# Design review: a nanobody against cytidylate kinase

The starting design is a 123-residue nanobody (VHH) that sits with all three CDR loops against a mostly helical face of cytidylate kinase from Methanosphaerula palustris. All structures and binding changes described here are a computational model's predictions, not experimental observations. Residues are numbered sequentially along each chain, not by an antibody scheme.

Target sequence: MRITISGPPGSGTTSLSKHLAAEHNLKLISAGEVFRQLAREKGMDLAAFGELAENDPSIDLMIDARQKQIATEQDDIIVEGRLSGRMVEQADLRIWLNAPLTCRVGRIAFRDSVTCEEEAMTLTREREASEAKRYMMYYQIDISDLSSYHLVLNTERWSVGQLGLIVNCAIAAVRD

Starting design: EVQLVESGGGVVQPGGSLRLSCAASGFPVSEAIMYWYRQAAGIERELIASINPLGLTKYVDSVKGRFTISRDNSENTMYLQMNSLRAEDTGLYYCTANRPIVVRGQRIAVDYWGQGTLVTVSS

This is the structural model for those sequences.
Amino acid sequence: MRITISGPPGSGTTSLSKHLAAEHNLKLISAGEVFRQLAREKGMDLAAFGELAENDPSIDLMIDARQKQIATEQDDIIVEGRLSGRMVEQADLRIWLNAPLTCRVGRIAFRDSVTCEEEAMTLTREREASEAKRYMMYYQIDISDLSSYHLVLNTERWSVGQLGLIVNCAIAAVRD
Amino acid sequence: EVQLVESGGGVVQPGGSLRLSCAASGFPVSEAIMYWYRQAAGIERELIASINPLGLTKYVDSVKGRFTISRDNSENTMYLQMNSLRAEDTGLYYCTANRPIVVRGQRIAVDYWGQGTLVTVSS
């Protein structure tokens, strides 16, 4: 079983991915974990590796290539990431999580301990615009095109546990 | 120094096959969007196939099912396998690369072009 979980920042992809991985005994593959793995392989602490990545597009490409390689070589996985639904061609279930920007900014501000919501809003919009430009630049992929996803779920309406129940129905249908 | 060198062009009969190669130097082919363009006499260059760093491919409708773009990262080379060639496929074929770099803290895409290799499909 190969599942991809994608969405904009603050949409709840990490929480749902962890929930489903634990419930279904699946291995979770995230871009963050790949980033840490590559930093260790290069003998760099995370701050130094982050600075390298800011100045070298090949690091971005390497992270995505490693994530795709792992997803191609392994079964019984959840691949969490913005591009995972576009890079994992043999996924059984491709899920996009969405939420209104105000909801997502609130989650990001709480998570990152940012007390000014206007600042969090600005940073979030800038990050999303920058990422969308990079995906188009690197891959000619329009991240806003959701046509390849099997499920698009609104995470403002549903708790993590409720999302799990909905996804469990989809998993059962794929297995049937 | 970035270079793209095409090879494999030539004269072939209709229905025949050719394989074009694009040897790249100065950057890994896996780190750019790689393209094949063709230009028939008196016509604008036409994008015919692409392969992105993730290995995802796109084709113009007129070549789908007949042409296959691929790359070999160990040889740093891109290929275009051309089957079932038609007279309309005659033209100059260019290898191009669109490569991200960082200039003054900003990511920009830079285009590189090969010199082209001539394909002639003669009846």

In CDR1, binder E31 rests on target S58 and L61, while I33 lies against target Y138, Y139 and Q140. In CDR2, N52, P53 and L54 gather around target Y139, with P53 also reaching target L61. Hydrogen bonds join binder N52 and K58 to the target backbone at Y139 and Q140 respectively, and the backbone of binder L54 to target K68. Binder L56 leans on target E89.

In CDR3, P100, V102 and A109 between them cover target N55, P57, M137 and Y138. Binder R107 hydrogen-bonds to target Y138 and the backbone of A53 and E54, forms a salt bridge with D60, and lies along M137 and the like-charged R134.

Each mutant is built on and compared with the baseline, the best design so far.

## CDR3 between the target's helices

The first mutant combines E31L, at the contact with target S58 and L61, with R107F, which replaces the arginine that links the target's A53–D60 stretch to R134, M137 and Y138. It underperforms in silico and is dropped. The model cannot place it reliably, so its contacts are unknown. Phenylalanine can supply neither the salt bridge nor the hydrogen bonds, a plausible cause, though E31L may contribute.

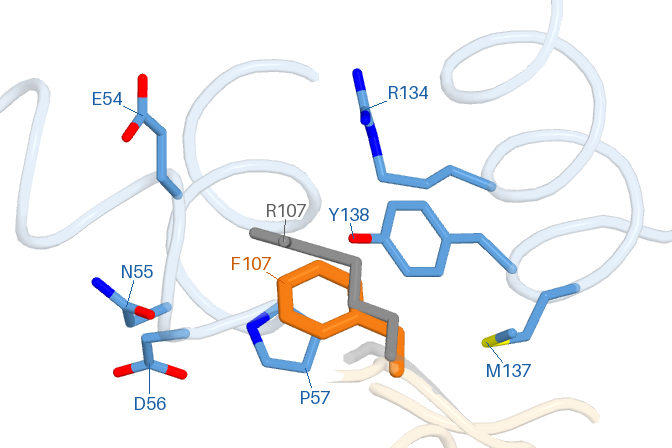
Binder R107F near target E54, P57, R134, M137 and Y138, with the old side chain in gray, the new one in orange and target residues in blue. Each close-up shows one of several predicted models, with close polar atoms joined by dashes; some don't hold up in repeat predictions, and the text doesn't count them.

Next, L56M alters the residue resting on target E89, and R107H puts a shorter polar side chain into the arginine's hydrogen-bond network. This pair comes out behind in the prediction, so the starting design stays. M56 now lies against target I141, and binder E31 loses its contact with target S58. H107 keeps target R134, M137 and the hydrogen bond to Y138, but gives up A53, E54 and D60. Histidine is probably too short, and too seldom charged, to tie both sides of the site together, although its effect is not separated from that of L56M.

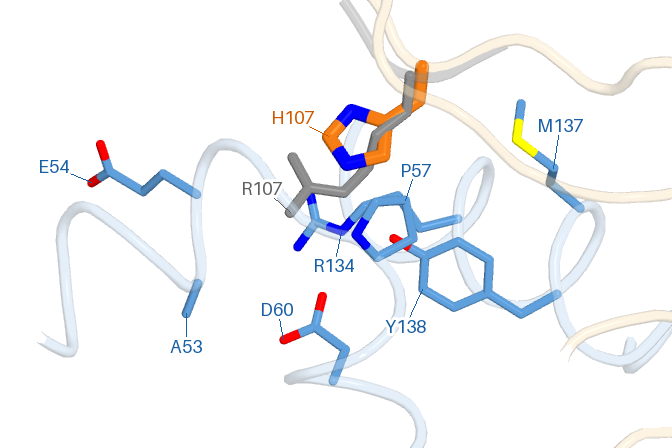
Binder R107H among target A53, E54, D60, R134, M137 and Y138.

P100F and A109M enlarge two CDR3 residues: a proline set against target P57, M137 and Y138, and an alanine on M137. The mutant underperforms by a wide margin in silico and is discarded. No dependable binding pose emerges. Two larger side chains may crowd the surface around target M137, and losing proline may also loosen the loop.

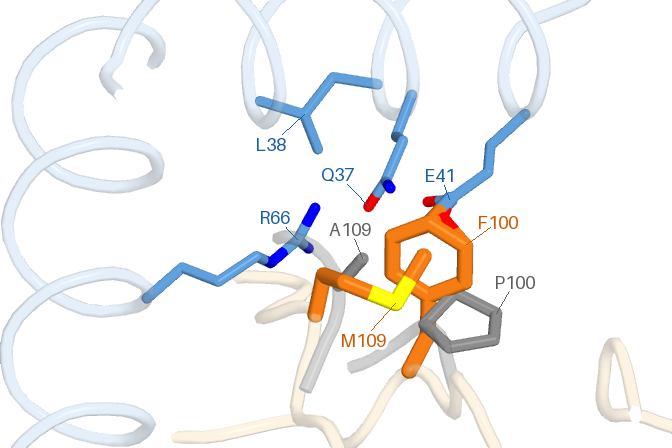
Binder P100F and A109M with target Q37, L38, E41 and R66, the old binder overlaid on the new pose.

A triple mutant carries L56K beside target E89, R107A at the salt bridge to target D60, and I108G at a residue that only grazes target M137. In the prediction it comes out far behind, and the baseline is unchanged. Its placement is too uncertain to read contacts from. Alanine removes all of the arginine's polar chemistry and the adjacent glycine adds flexibility, which together could unseat CDR3; the lysine's share is unknown.

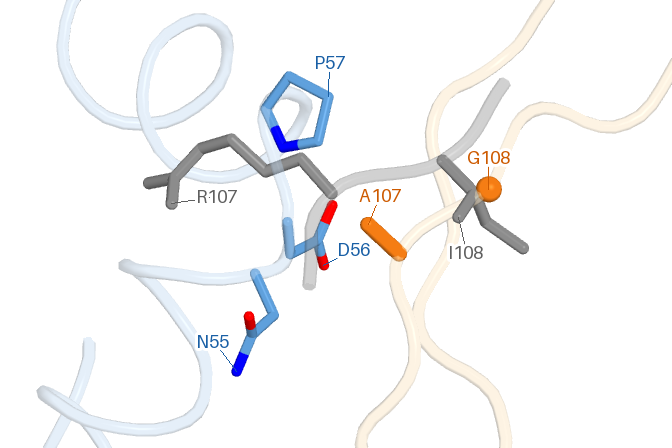
Binder R107A and I108G with target N55, D56 and P57, the old binder overlaid on the new pose.

## CDR1 and the surfaces beneath it

I33D and I108K exchange two isoleucines for charged residues, the first lying on target Y138, Y139 and Q140, the second brushing target M137. The result heavily underperforms the baseline in silico, and neither mutation is kept. The model finds no trustworthy arrangement for the complex. A likely cost is stripping water from an aspartate pressed against two tyrosines, though the lysine could also matter.

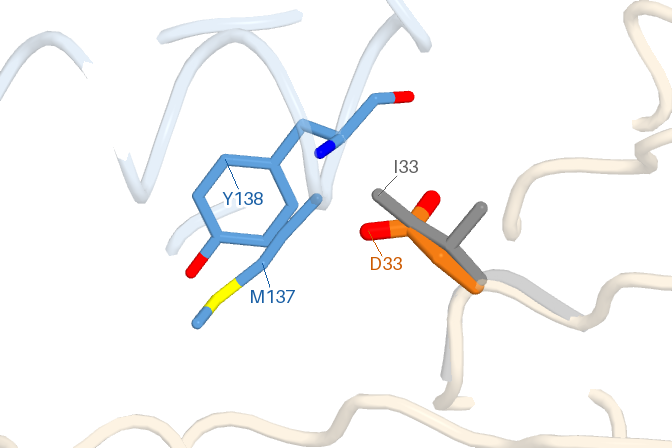
Binder I33D with target M137 and Y138, the old binder overlaid on the new pose.

E31F replaces the glutamate on target S58 and L61, while N98Q lengthens a CDR3 residue in marginal contact with target M137. This mutant comes out ahead in the prediction and becomes the baseline. F31 retains target S58 and L61 and adds M62, whereas Q98 remains marginal. An aromatic ring plausibly suits this leucine and methionine surface better than a carboxylate does. The contacts point toward position 31, but neither mutation is tested alone.

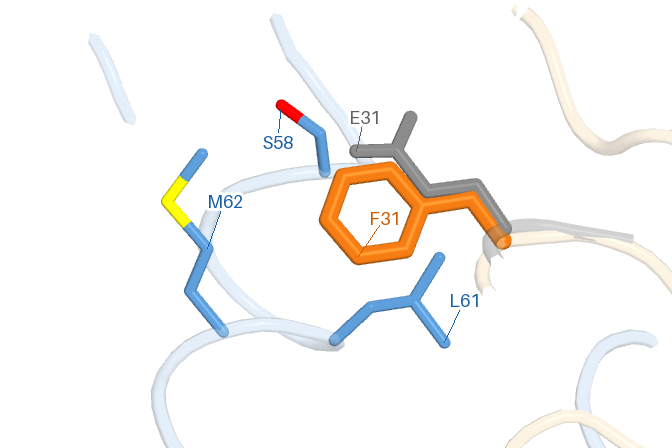
Binder E31F beside target S58, L61 and M62.

## The CDR2 edge and the other loops

In this baseline, binder Y35 hydrogen-bonds to target Q140, and L56 only skims target R86, E89 and I141. Mutating them together, as Y35S and L56N, leaves the design about level in the prediction, and the baseline is retained. S35 makes no consistent target contact, while N56 lightly touches target K68, R86 and E89. The tyrosine's hydrogen bond appears dispensable, unless the asparagine offsets its loss.

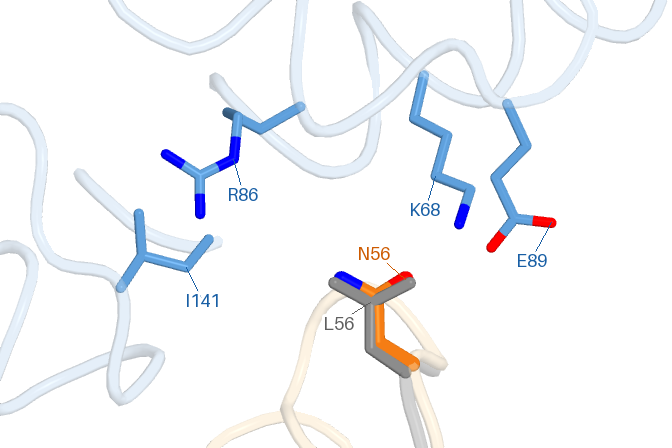
Binder L56N near target K68, R86, E89 and I141.

L56D places an acid at that same loose contact. It comes with P100F, at the proline on target P57, M137 and Y138, and V102S, at the valine on target N55 and P57. The combination falls far behind in the prediction and is set aside. With no reliable pose, the cause can only be inferred. Both mutants containing F100 fare badly, consistent with limited room there, but serine also gives up nonpolar surface and aspartate may be repelled by target E89.

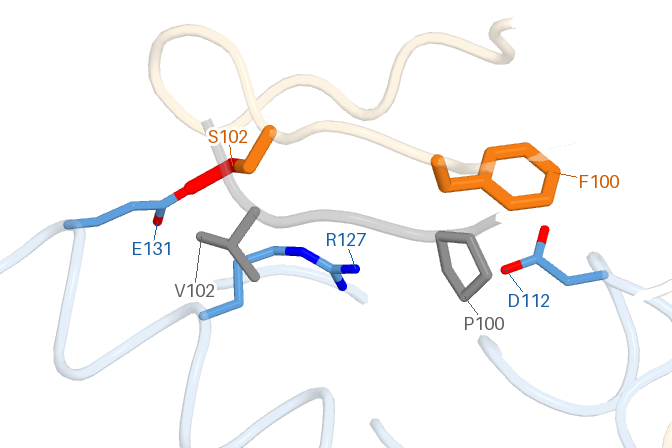
Binder V102S and P100F with target D112, R127 and E131, the old binder overlaid on the new pose.

Another mutant pairs L56D, near target R86, E89 and I141, with F31L, which removes the ring covering target S58, L61 and M62. In silico it underperforms severely, so the baseline holds. The model does not settle on a pose. Reduced coverage of the helix and an acid close to target E89 are both reasonable explanations, and this pair cannot distinguish them.

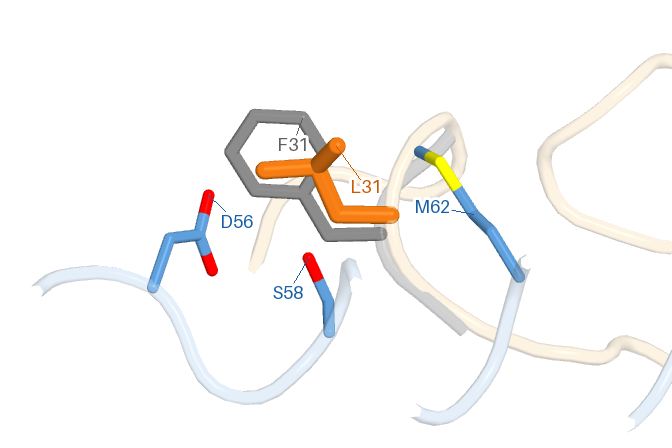
Binder F31L with target D56, S58 and M62, the old binder overlaid on the new pose.

## The tyrosine patch and the rim

I33L reshapes the side chain on target Y138, Y139 and Q140, and I108Y enlarges one that just reaches target M137. The mutant roughly matches the baseline in silico and is not adopted. L33 keeps the same partners and Y108 stays peripheral. Binder R107 gains packing against target Y138 but loses its hydrogen bond to the A53 backbone. Set beside the aspartate mutant, this suggests that nonpolar character matters more than exact shape at position 33.

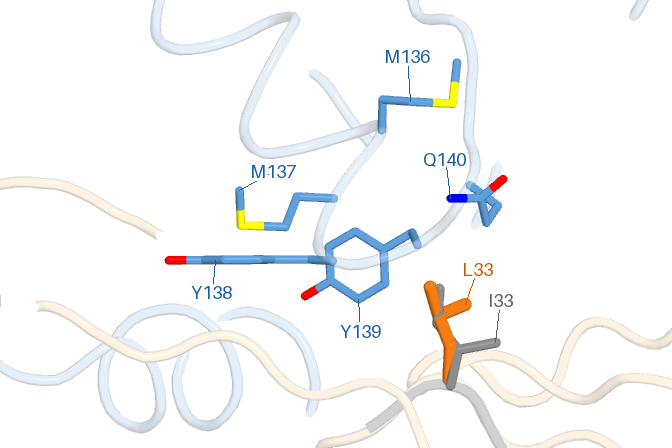
Binder I33L with target M136, M137, Y138, Y139 and Q140.

L56I and I101V alter two glancing contacts, the first with target R86, E89 and I141 and the second with target P57. Together they outperform the baseline in silico, and both are carried forward. I56 still brushes target R86 and I141 but no longer E89, and V101 still brushes P57. These small contact differences do not explain the gain.

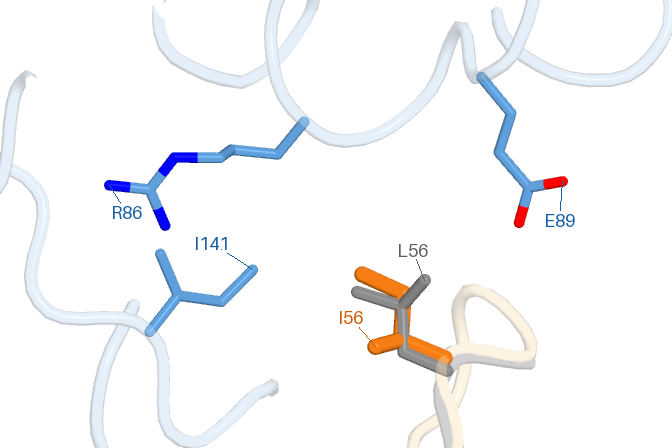
Binder L56I beside target R86, E89 and I141.

Within CDR3, R104N and G105K change residues with no lasting target contact, and I108V trims the one skimming target M137. The prediction puts this mutant ahead, making it the new baseline. N104 and K105 remain without stable partners, and V108 touches M137 as lightly as before. An effect on loop shape or charge placement is possible, but the contacts offer no explanation.

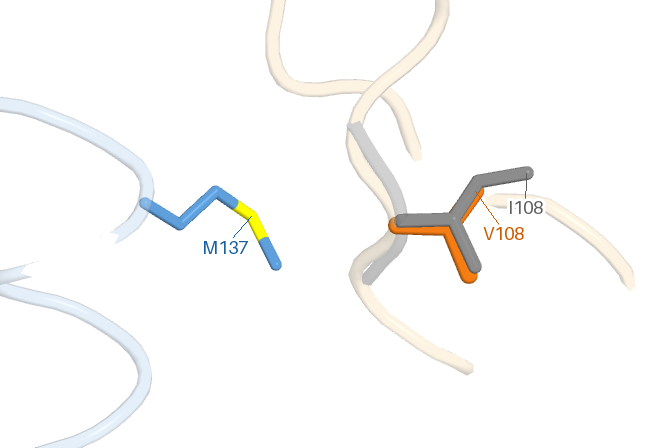
Binder I108V next to target M137.

## The helix bearing target P57 and L61

F31L, at the ring on target S58, L61 and M62, is now combined with V101W, at the light contact with target P57. The mutant underperforms in silico, and the baseline stands. L31 holds only target L61, and W101 still just grazes P57 despite its size. Binder P100 trades target M137 for L61, and Q98 gains a hydrogen bond to target Q140. Poorer coverage of the helix is a likely cost. All three mutants containing L31 trail their baselines, though each carries a second mutation.

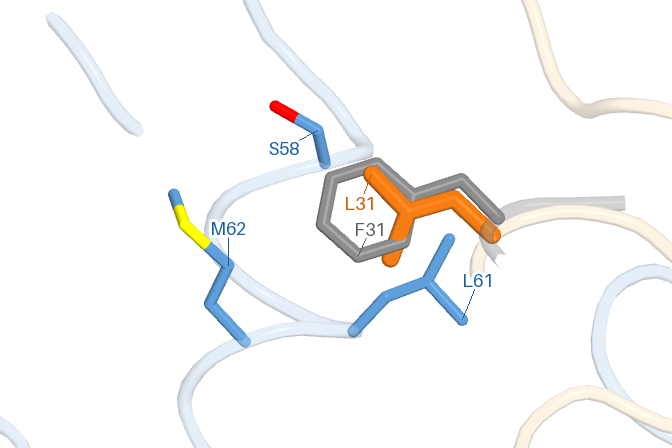
Binder F31L against target S58, L61 and M62.

P100V replaces the proline on target P57, M137 and Y138 with a residue of similar size, and V108I restores isoleucine at the fringe of target M137. This pair comes out slightly behind in the prediction and is not kept. V100 has the same partners as proline, while binder V102 loses target N55 and I56 settles against target R86. Valine seems to fit the space but may shape the loop less well. Reversing I108V could equally account for the small decline.

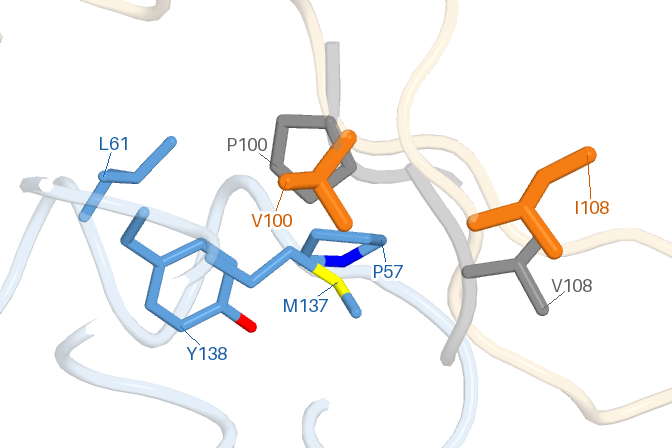
Binder P100V and V108I with target P57, L61, M137 and Y138.

## The whole interface

The best design carries E31F, L56I, N98Q, I101V, R104N, G105K and I108V. It far outperforms the starting design in silico, and its interface is modelled with confidence.

Final design: EVQLVESGGGVVQPGGSLRLSCAASGFPVSFAIMYWYRQAAGIERELIASINPLGITKYVDSVKGRFTISRDNSENTMYLQMNSLRAEDTGLYYCTAQRPVVVNKQRVAVDYWGQGTLVTVSS

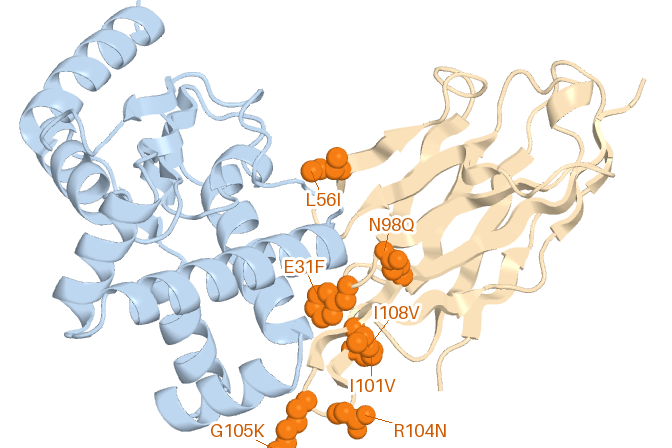
The final complex, with the target in pale blue, the binder in pale orange and side chains that differ from the start as orange spheres.

The predictions favor a binder that covers this target's nonpolar patches and spans its helices with a long, positively charged side chain. That means arginine at binder position 107, reaching target D60, Y138 and the backbone of A53 and E54. It also means phenylalanine at 31 over target L61 and M62, isoleucine or leucine at 33 on target Y138 and Y139, and compact residues around target P57 and M137, as in binder P100, V102 and A109. Binder N52, P53 and L54 enclose target Y139 in both the starting and final designs, but alternatives there are untested.

At the rim, the predictions tolerate more variety among uncharged residues, with I56, V101 and V108 in the favored design. They disfavor mutants that replace R107, put leucine at 31, add bulk at 100 and 109, introduce charge at 33, 56 or 108, or place glycine at 108. Every mutant changes more than one residue, so each of these preferences is inferred from combinations.